Tuning a nanobody against a DUF4145 protein

The target is a DUF4145 domain-containing protein from Pseudobacteroides cellulosolvens: MLNNFKFRELTPENFFEYDKRGSNKEISRELAIEATKFFFEAQLSEKVPKDTRELFEVARAVMIYGVNFYPLYTVGAEQLFRVAENALRMKCNQTGIVPNQGKYMFANMLGALVGNRVIDREHIDIWYSFKKLRNIFSHPEFQQLFPPGDVLDWMDLVSEYINRLFE

The starting binder is a 119-residue nanobody: QVQLVESGGGLVQPGGSLRLSCAASGFTLSNYYNYWVRQAPGKGPEWLSHMGSENGGTKYTDSVKGRFTISRDNAKNTLYLQMNSLKPDDTAVYYCVADRPGPPYFAYWGQGTQVTVSS

Predicted starting complex, target first:
């Protein structure tokens, strides 16, 4: 299994080429464009702080180059955790709510915002699910990857709940 | 052994409907990113629709939104594409694709099924 597997080798001459990933069909320019368009559907509202919106665009940028190097889809999903964490921090700053022990870490900020009813208690598990994106690459023995469809679902979910937070 | 087998294509009049099926064997389809691609004669392939893995949502390209519906029956390990209000421009070979998320990662393509929309 592993002796037949490797990520494509990137070079200065081939970095713009598509990642075939061992597909039994060639990846065409048209297919790559159509697949990439889906990553432009999720949008953060203008009510969301600019810093948070800019981090979301970084996540999008990483994901769209997954067509050239497949692991970037998953790396972009990890960046979505940073977007969600930044959104919680911006909301704490906007409201003056101080996280427990003054620690501006994801769990402390989320707990404080739920405890002060800024975030609905029924959504706490959804927000906690975003922490999973932080640890996607925690396996030192091998690289786990998510397909672009799953990454798109995370992108939709993260954007939906950030938009709710600032509506 | 991993296989994807499309069926349900054929000749249909404009305005008609077809349902394409994609039966998967050798793996669990809901653990993969599933999508439909079509290729018309002399044209490049077009990504039509996809469905994420176990809890995934659906997305459609603009040319088929509102007319085509992707679905999956996990008990039958089968992906579907319901095609309504068919137009001559929908004439193509339709392929089912399952995208493997782990090593060795690659997309499995079926053999394709022909859809012809003609009066």
């Amino acid at each position: 299994m592993l002796n037949n597997f490797k990520f494509r080798e990137l070079t200065p001459e081939n970095f713009f080429e598509y990642d075939k990933r061992g597909s039994n069909k060639e990846i065409s320019r048209e297919l790559a464009i159509e697949a990439t368009k889906f990553f432009f559907e999720a949008q953060l509202s203008e009510k969301v702080p600019k810093d948070t919106r800019e981090l979301f665009e970084v996540a999008r940028a990483v994901m769209i180059y997954g067509v050239n190097f497949y692991p970037l889809y998953t790396v972009g999903a990890e960046q979505l955790f940073r977007v969600a964490e930044n959104a919680l921090r911006m909301k704490c700053n906007q409201t003056g709510i101080v996280p427990n022990q003054g620690k501006y870490m994801f769990a402390n900020m989320l707990g404080a915002l739920v405890g002060n009813r800024v975030i609905d208690r029924e959504h706490i598990d959804i927000w906690y699910s975003f922490k999973k994106l932080r640890n996607i690459f925690s396996h030192p023995e091998f690289q786990q990857l998510f397909p672009p469809g799953d990454v798109l679902d995370w992108m939709d979910l993260v954007s939906e709940y950030i938009n709710r937070l600032f509506e | 052994q991993v296989q994807l087998v499309e069926s349900g294509g054929g000749l249909v009049q404009p305005g008609g409907s077809l349902r394409l099926s994609c039966a998967a064997s050798g793996f669990t389809l809901s653990n993969y990113y599933n999508y439909w691609v079509r290729q018309a004669p002399g044209k490049g392939p077009e990504w039509l629709s996809h469905m994420g893995s176990e809890n995934g949502g659906t997305k459609y390209t603009d040319s088929v939104k509102g007319r085509f519906t992707i679905s999956r029956d996990n008990a039958k390990n089968t992906l579907y594409l319901q095609m309504n209000s068919l137009k001559p421009d929908d004439t193509a070979v339709y392929y089912c694709v399952a995208d493997r998320p782990g090593p060795p990662y690659f997309a499995y393509w079926g053999q394709g099924t022909q859809v012809t929309v003609s009066s």

The site includes a target loop running from Arg21 to Ser28, a helix bearing Leu31, Phe38 and Glu41, and nearby Tyr70. Another loop, ending in Phe146 and Pro147, leads into a helix where Asp150, Asp153, Asp156 and Glu160 mix with nonpolar residues.

All structures and binding effects here come from computation, with nothing measured in the lab. Numbering is sequential along each chain, without an antibody scheme. Each variant is compared with the reference, the best design so far.

The first variant pairs G57A in the binder's CDR2 loop with Y105H in CDR3. The starting design has no reliable placement on the target, so neither old residue has known partners. The change seems to hurt predicted binding. The variant's placement is also uncertain, leaving no contacts to explain why, and both mutations are dropped.

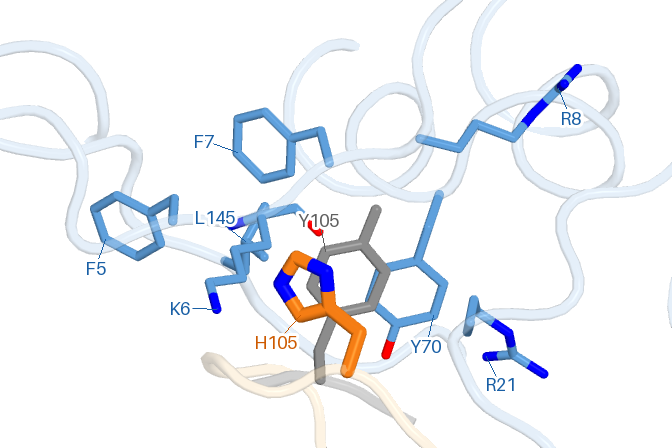
Y105H near target Phe5, Arg21, Tyr70 and Leu145, with the old side chain in gray, the new one in orange and target residues in blue. Each close-up shows one of several predicted models, with close polar atoms joined by dashes; the text follows the consensus of the predictions, so the two can differ.

P104Y replaces a CDR3 proline whose partners are likewise unknown. For this variant, the predicted strength of binding stays about level. The tyrosine only grazes target Asn4, Phe5 and Arg21, probably too lightly to matter. The starting design remains the reference.

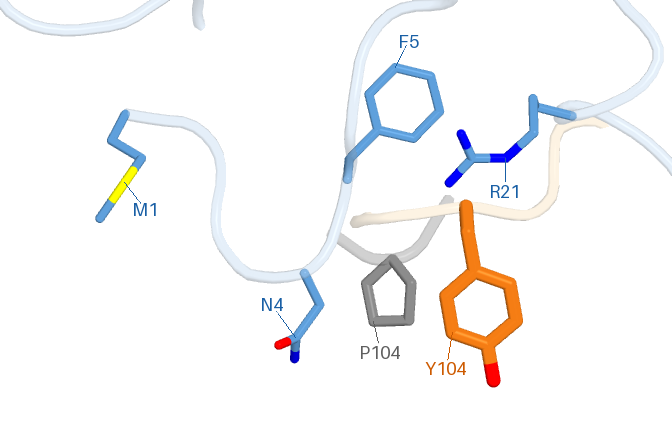
P104Y beside target Asn4, Phe5 and Arg21.

G57R puts a long, positive side chain on the CDR2 glycine, which still has no assignable contacts. The computed call on G57R: better. Arg57 brushes target Asp153 and Asp156, so attraction to the acidic helix is a plausible reason, although the contact is faint. This variant becomes the reference.

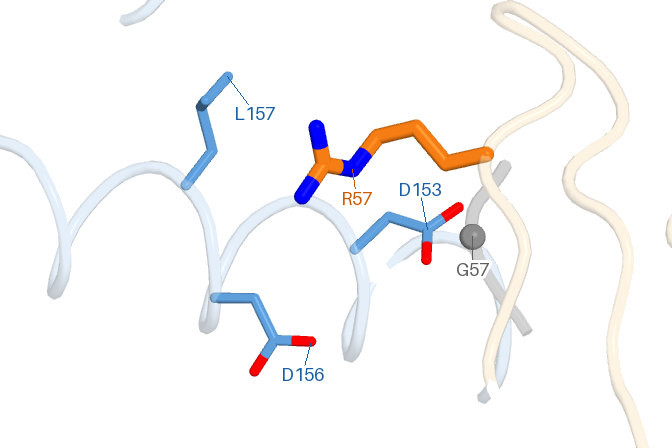
G57R beside target Asp153, Asp156 and Leu157.

A107L enlarges a CDR3 alanine whose backbone hydrogen-bonds to target Gly22, Ser23 and Asn24. Looking at A107L, the predicted binding verdict is favorable. Leu107 keeps those bonds and rests its side chain against target Arg21 and Ile27. The gain likely comes from burying more surface at a position the backbone already holds in place. The mutation is kept.

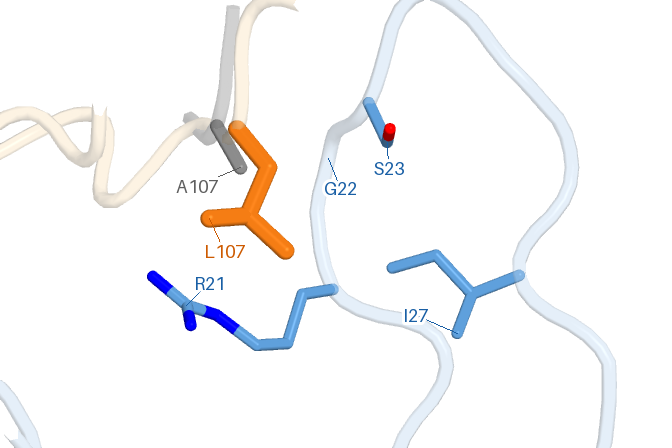
A107L with target Arg21, Gly22, Ser23 and Ile27.

E54I and N55L make two polar CDR2 residues hydrophobic. Neither Glu54 nor Asn55 has a lasting contact with the target. The double change seems to help modelled binding, and both mutations carry forward.

Ile54 lies against target Phe146 and Asp150, and Leu55 against Asp153, Trp154 and Leu157. Binder Tyr35 gains a hydrogen bond to the target's Gly149 backbone and Arg57 a salt bridge to its Glu160, though binder Asp62 now sits near the like charge of target Glu41. Covering nonpolar surface and removing a negative charge beside an acidic helix may both contribute.

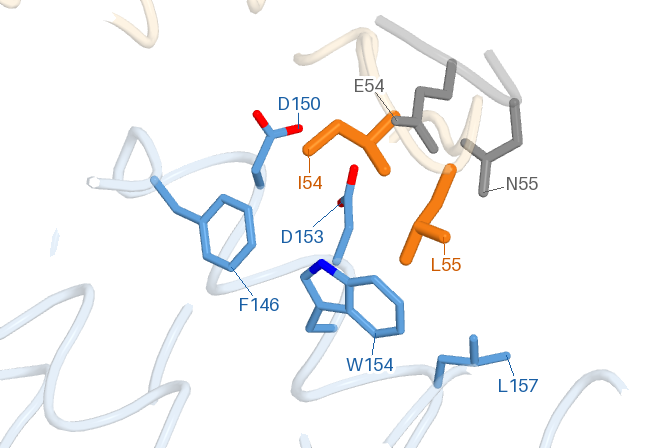
E54I and N55L with target Phe146, Asp150, Trp154 and Leu157, the old binder overlaid on the new pose.

K59M comes together with F106Y. In CDR2, Lys59 touches target Phe38 and forms salt bridges with Glu41 and Asp156, while Phe106 in CDR3 lies on target Leu2 and Gly22 through Asn24. For this variant, the expected strength of binding shrinks, and the reference stands.

Met59 touches target Leu152 but has no salt bridges. Tyr106 adds hydrogen bonds to the target backbone at Ser23 and Asn24, while binder Tyr33 loses its bonds to target Gly149 and Asp153. The losses may outweigh the gains, but neither mutation can be blamed alone.

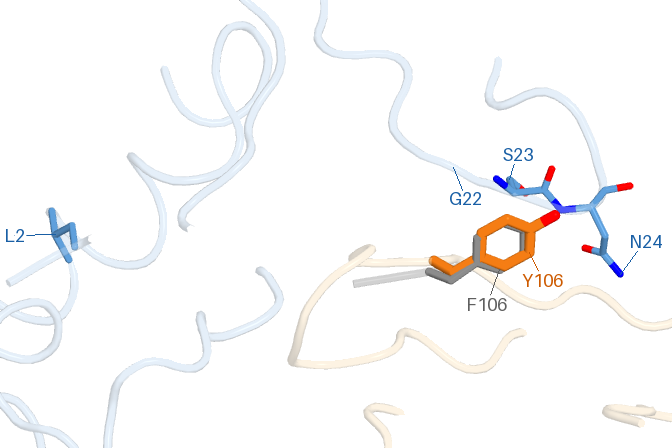
F106Y with target Leu2, Gly22, Ser23 and Asn24.

Y33V shrinks a CDR1 residue while D99E lengthens one in CDR3. Tyr33 contacts target Gly149, Asp150 and Asp153, hydrogen-bonding to the first and last. Asp99 forms a salt bridge with target Arg21 and touches Pro147. The predicted call on the pair: better, making this the new reference.

Val33 sits on target Pro147 and Gly149, and binder His50 gains a hydrogen bond to that glycine's backbone. Glu99 keeps the old contacts, reaches target Pro148 and hydrogen-bonds to Tyr70. A closer fit at the start of the helix, longer reach for the acid, or both could explain the gain.

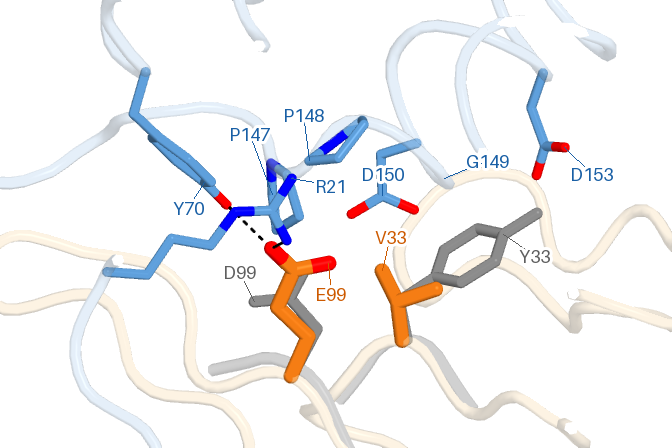
Y33V and D99E with target Arg21, Tyr70 and Pro147 through Asp150.

V33F is combined with G102A. Val33 rests on target Pro147 and Gly149, whereas Gly102 in CDR3 just skims target Gln144 and Leu145. Here the computed binding verdict is strongly unfavorable. Phe33 touches target Asp150 instead, Ala102 finds no stable partner, and binder Tyr35 and His50 both lose their hydrogen bonds to target Gly149. The ring may be pushing its neighbors away, though the alanine could also matter. Neither is kept.

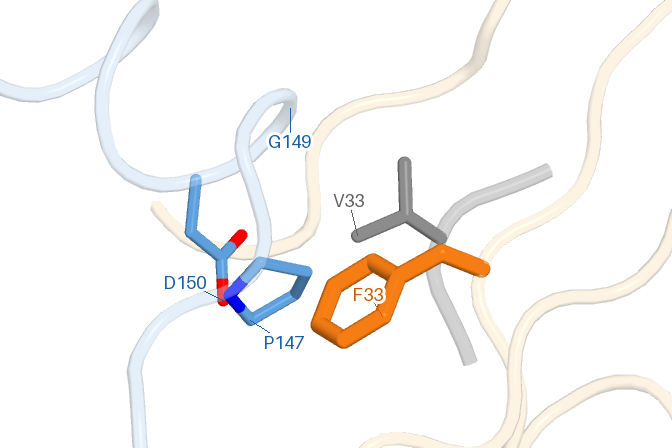
V33F with target Pro147, Gly149 and Asp150.

N34M and F106N alter Asn34, a CDR1 residue with no persistent target contact, and Phe106, which lies along target Gly22 through Asn24. The change seems to do nothing to predicted binding, so the reference stays. Met34 also finds no partner, and Asn106 touches only target Gly22. The ring may be dispensable, or new contacts elsewhere, such as binder Pro104 on target Phe5, may compensate.

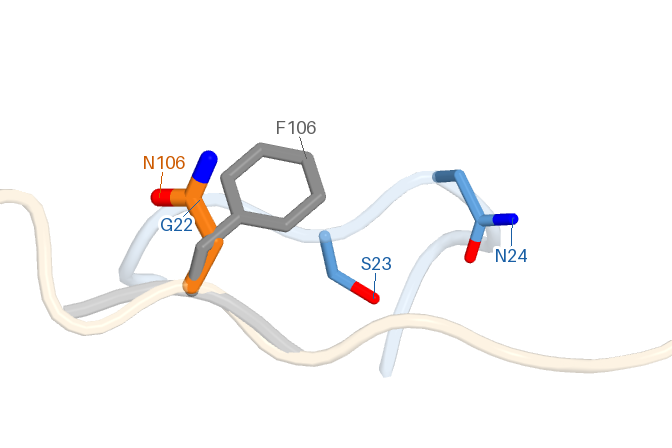
F106N with target Gly22, Ser23 and Asn24.

K59V removes the lysine that touches target Phe38 and Leu152 and pairs with Glu41 and Asp156. For the K59V variant, the modelled strength of binding persists. Val59 retains only the contact with target Phe38, suggesting that the salt bridges bring little net benefit, as often happens when water can satisfy the same charges. The reference keeps Lys59.

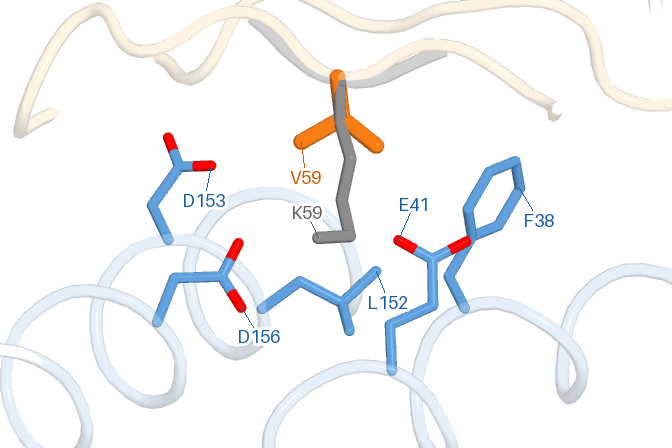
K59V with target Phe38, Glu41, Leu152 and Asp156.

I54R puts a charge where Ile54 leans on target Phe146 and Asp150 and bonds to the latter through its backbone. The computed call on I54R: no real difference. Arg54 makes the same contacts without forming a salt bridge, so its long carbon stem probably stands in for isoleucine. Ile54 stays.

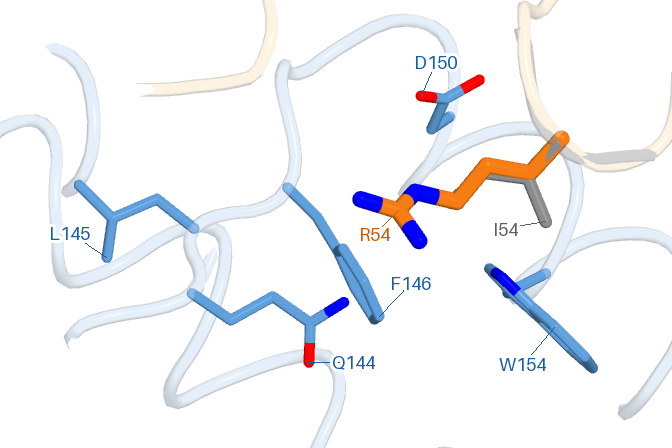
I54R with target Phe146, Asp150 and Trp154.

V33F now appears alone, again replacing the valine on target Pro147 and Gly149. Looking at V33F, the predicted binding verdict is strongly unfavorable, so the ring causes a large drop even without G102A. Phe33 touches only target Gly149, and binder Tyr35 and His50 again lose their bonds to its backbone. Bulk here likely disturbs the close fit around the glycine. The reference keeps valine.

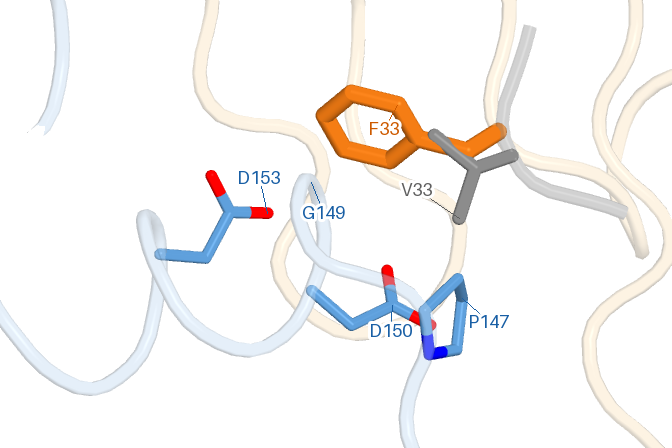
V33F with target Pro147, Gly149, Asp150 and Asp153.

Y105R and F106N remove adjacent CDR3 rings, Tyr105 on target Tyr70 and Leu145, and Phe106 on target Gly22 through Asn24. The change seems to leave computed binding about where it is, and it is not adopted. Arg105 turns to target Ser23 and Asn24, while Asn106 makes a backbone hydrogen bond with target Gly22. Binder Pro101 takes over the surface the tyrosine leaves, suggesting that the loop can rearrange to compensate.

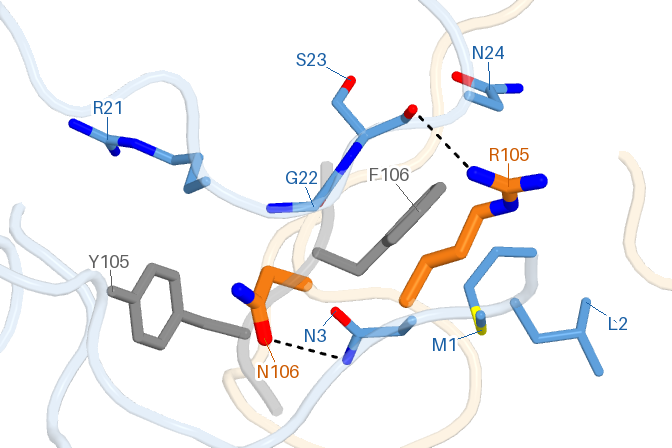
Y105R and F106N with target Arg21 through Asn24, the old binder overlaid on the new pose.

P101L is paired with Y105D. In the reference, Pro101 touches target Pro147, and Tyr105 covers target Tyr70 and Leu145. For this variant, the predicted strength of binding shrinks sharply, and both mutations are discarded.

Leu101 moves onto target Tyr70 and Leu145, and Asp105 hardly reaches target Phe5. Farther away, binder Tyr35 loses its hydrogen bond to target Gly149, and framework Trp47 loses those to target Leu31 and Glu34. Losing proline's rigidity or adding a negative charge may shift the whole binder, but the two effects cannot be separated.

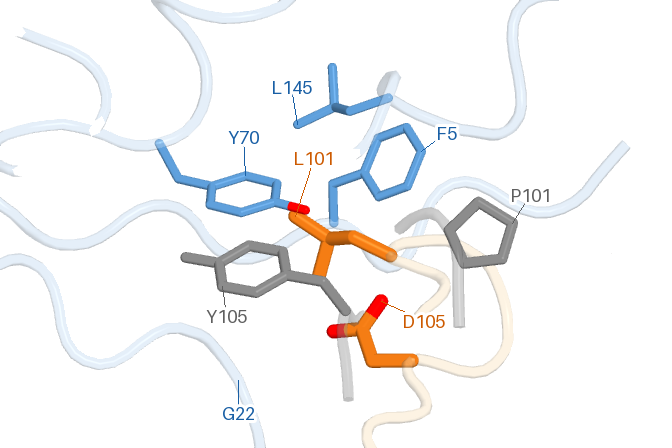
P101L and Y105D with target Phe5, Tyr70 and Leu145, the old binder overlaid on the new pose.

K59N puts a short, neutral amide in place of the lysine that bridges to target Glu41 and Asp156. The modelled call on K59N: about the same. Asn59 touches target Phe38 and hydrogen-bonds to Glu41. As with valine, the positive charge appears optional. The reference is unchanged.

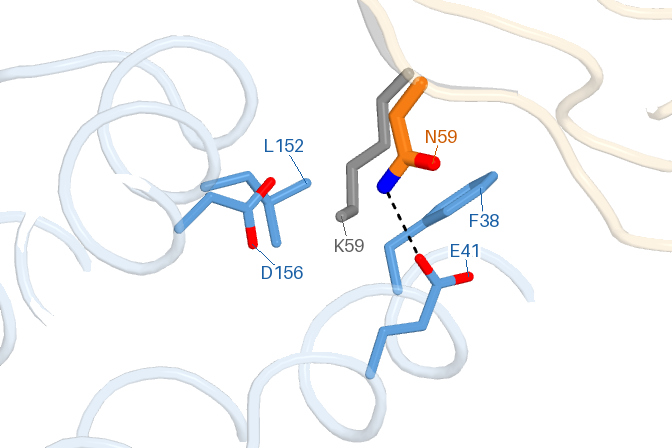
K59N with target Phe38, Glu41, Leu152 and Asp156.

Y35M replaces the CDR1 tyrosine that hydrogen-bonds to the backbone of target Gly149. Looking at Y35M, the predicted binding verdict is neutral, and Tyr35 stays. Met35 makes no lasting target contact, so the bond appears expendable. Its loss alone therefore probably does not explain the large drops in earlier variants.

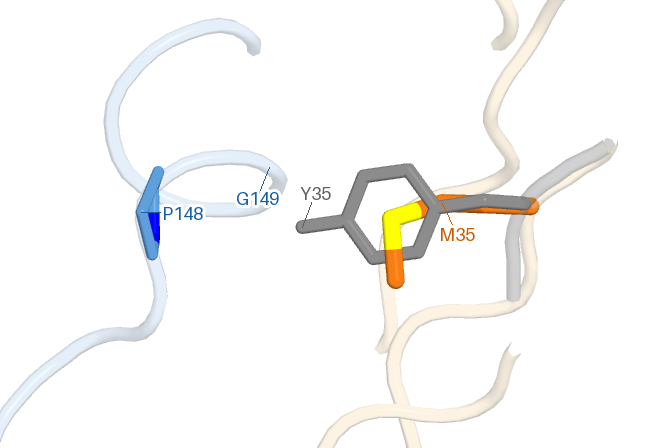
Y35M with target Pro148 and Gly149.

The best design overall carries Y33V, E54I, N55L, G57R, D99E and A107L. It has a confidently modelled interface and is predicted to bind far better than the start.

Its sequence is: QVQLVESGGGLVQPGGSLRLSCAASGFTLSNYVNYWVRQAPGKGPEWLSHMGSILGRTKYTDSVKGRFTISRDNAKNTLYLQMNSLKPDDTAVYYCVAERPGPPYFLYWGQGTQVTVSS

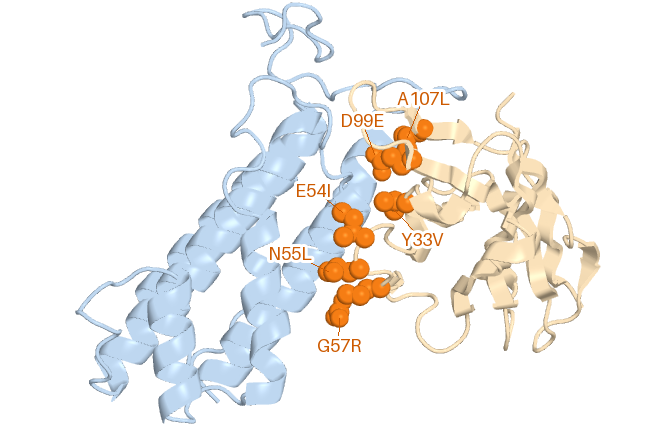
The final complex, with the target in pale blue, the binder in pale orange and side chains that differ from the start as orange spheres.

Against this target, the predictions favor a CDR2 that answers both the charge and the nonpolar surface of the acidic helix. Binder Arg57 pairs with target Glu160, while Ile54 and Leu55, which help as a pair, cover target Phe146, Trp154 and Leu157. Arginine serves about equally well at binder position 54. Around target Pro147 and Gly149, the favored combination is a compact valine at binder position 33 and a glutamate at 99 that reaches target Arg21 and Tyr70.

At binder position 107, the predictions favor leucine, which adds nonpolar contact to backbone bonds with target Gly22 through Asn24. Framework Trp47 and Trp109 both lie against target Leu31, and binder His50 bonds to target Gly149 and Asp153, though no variant tests these three. Binder position 59 tolerates valine or asparagine, position 35 tolerates methionine, and the rings at 105 and 106 can give way together to arginine and asparagine.

The clearest things to avoid, by these predictions, are phenylalanine at binder position 33 and the combination of P101L with Y105D. K59M with F106Y, and G57A with Y105H, are also disfavored, though less severely.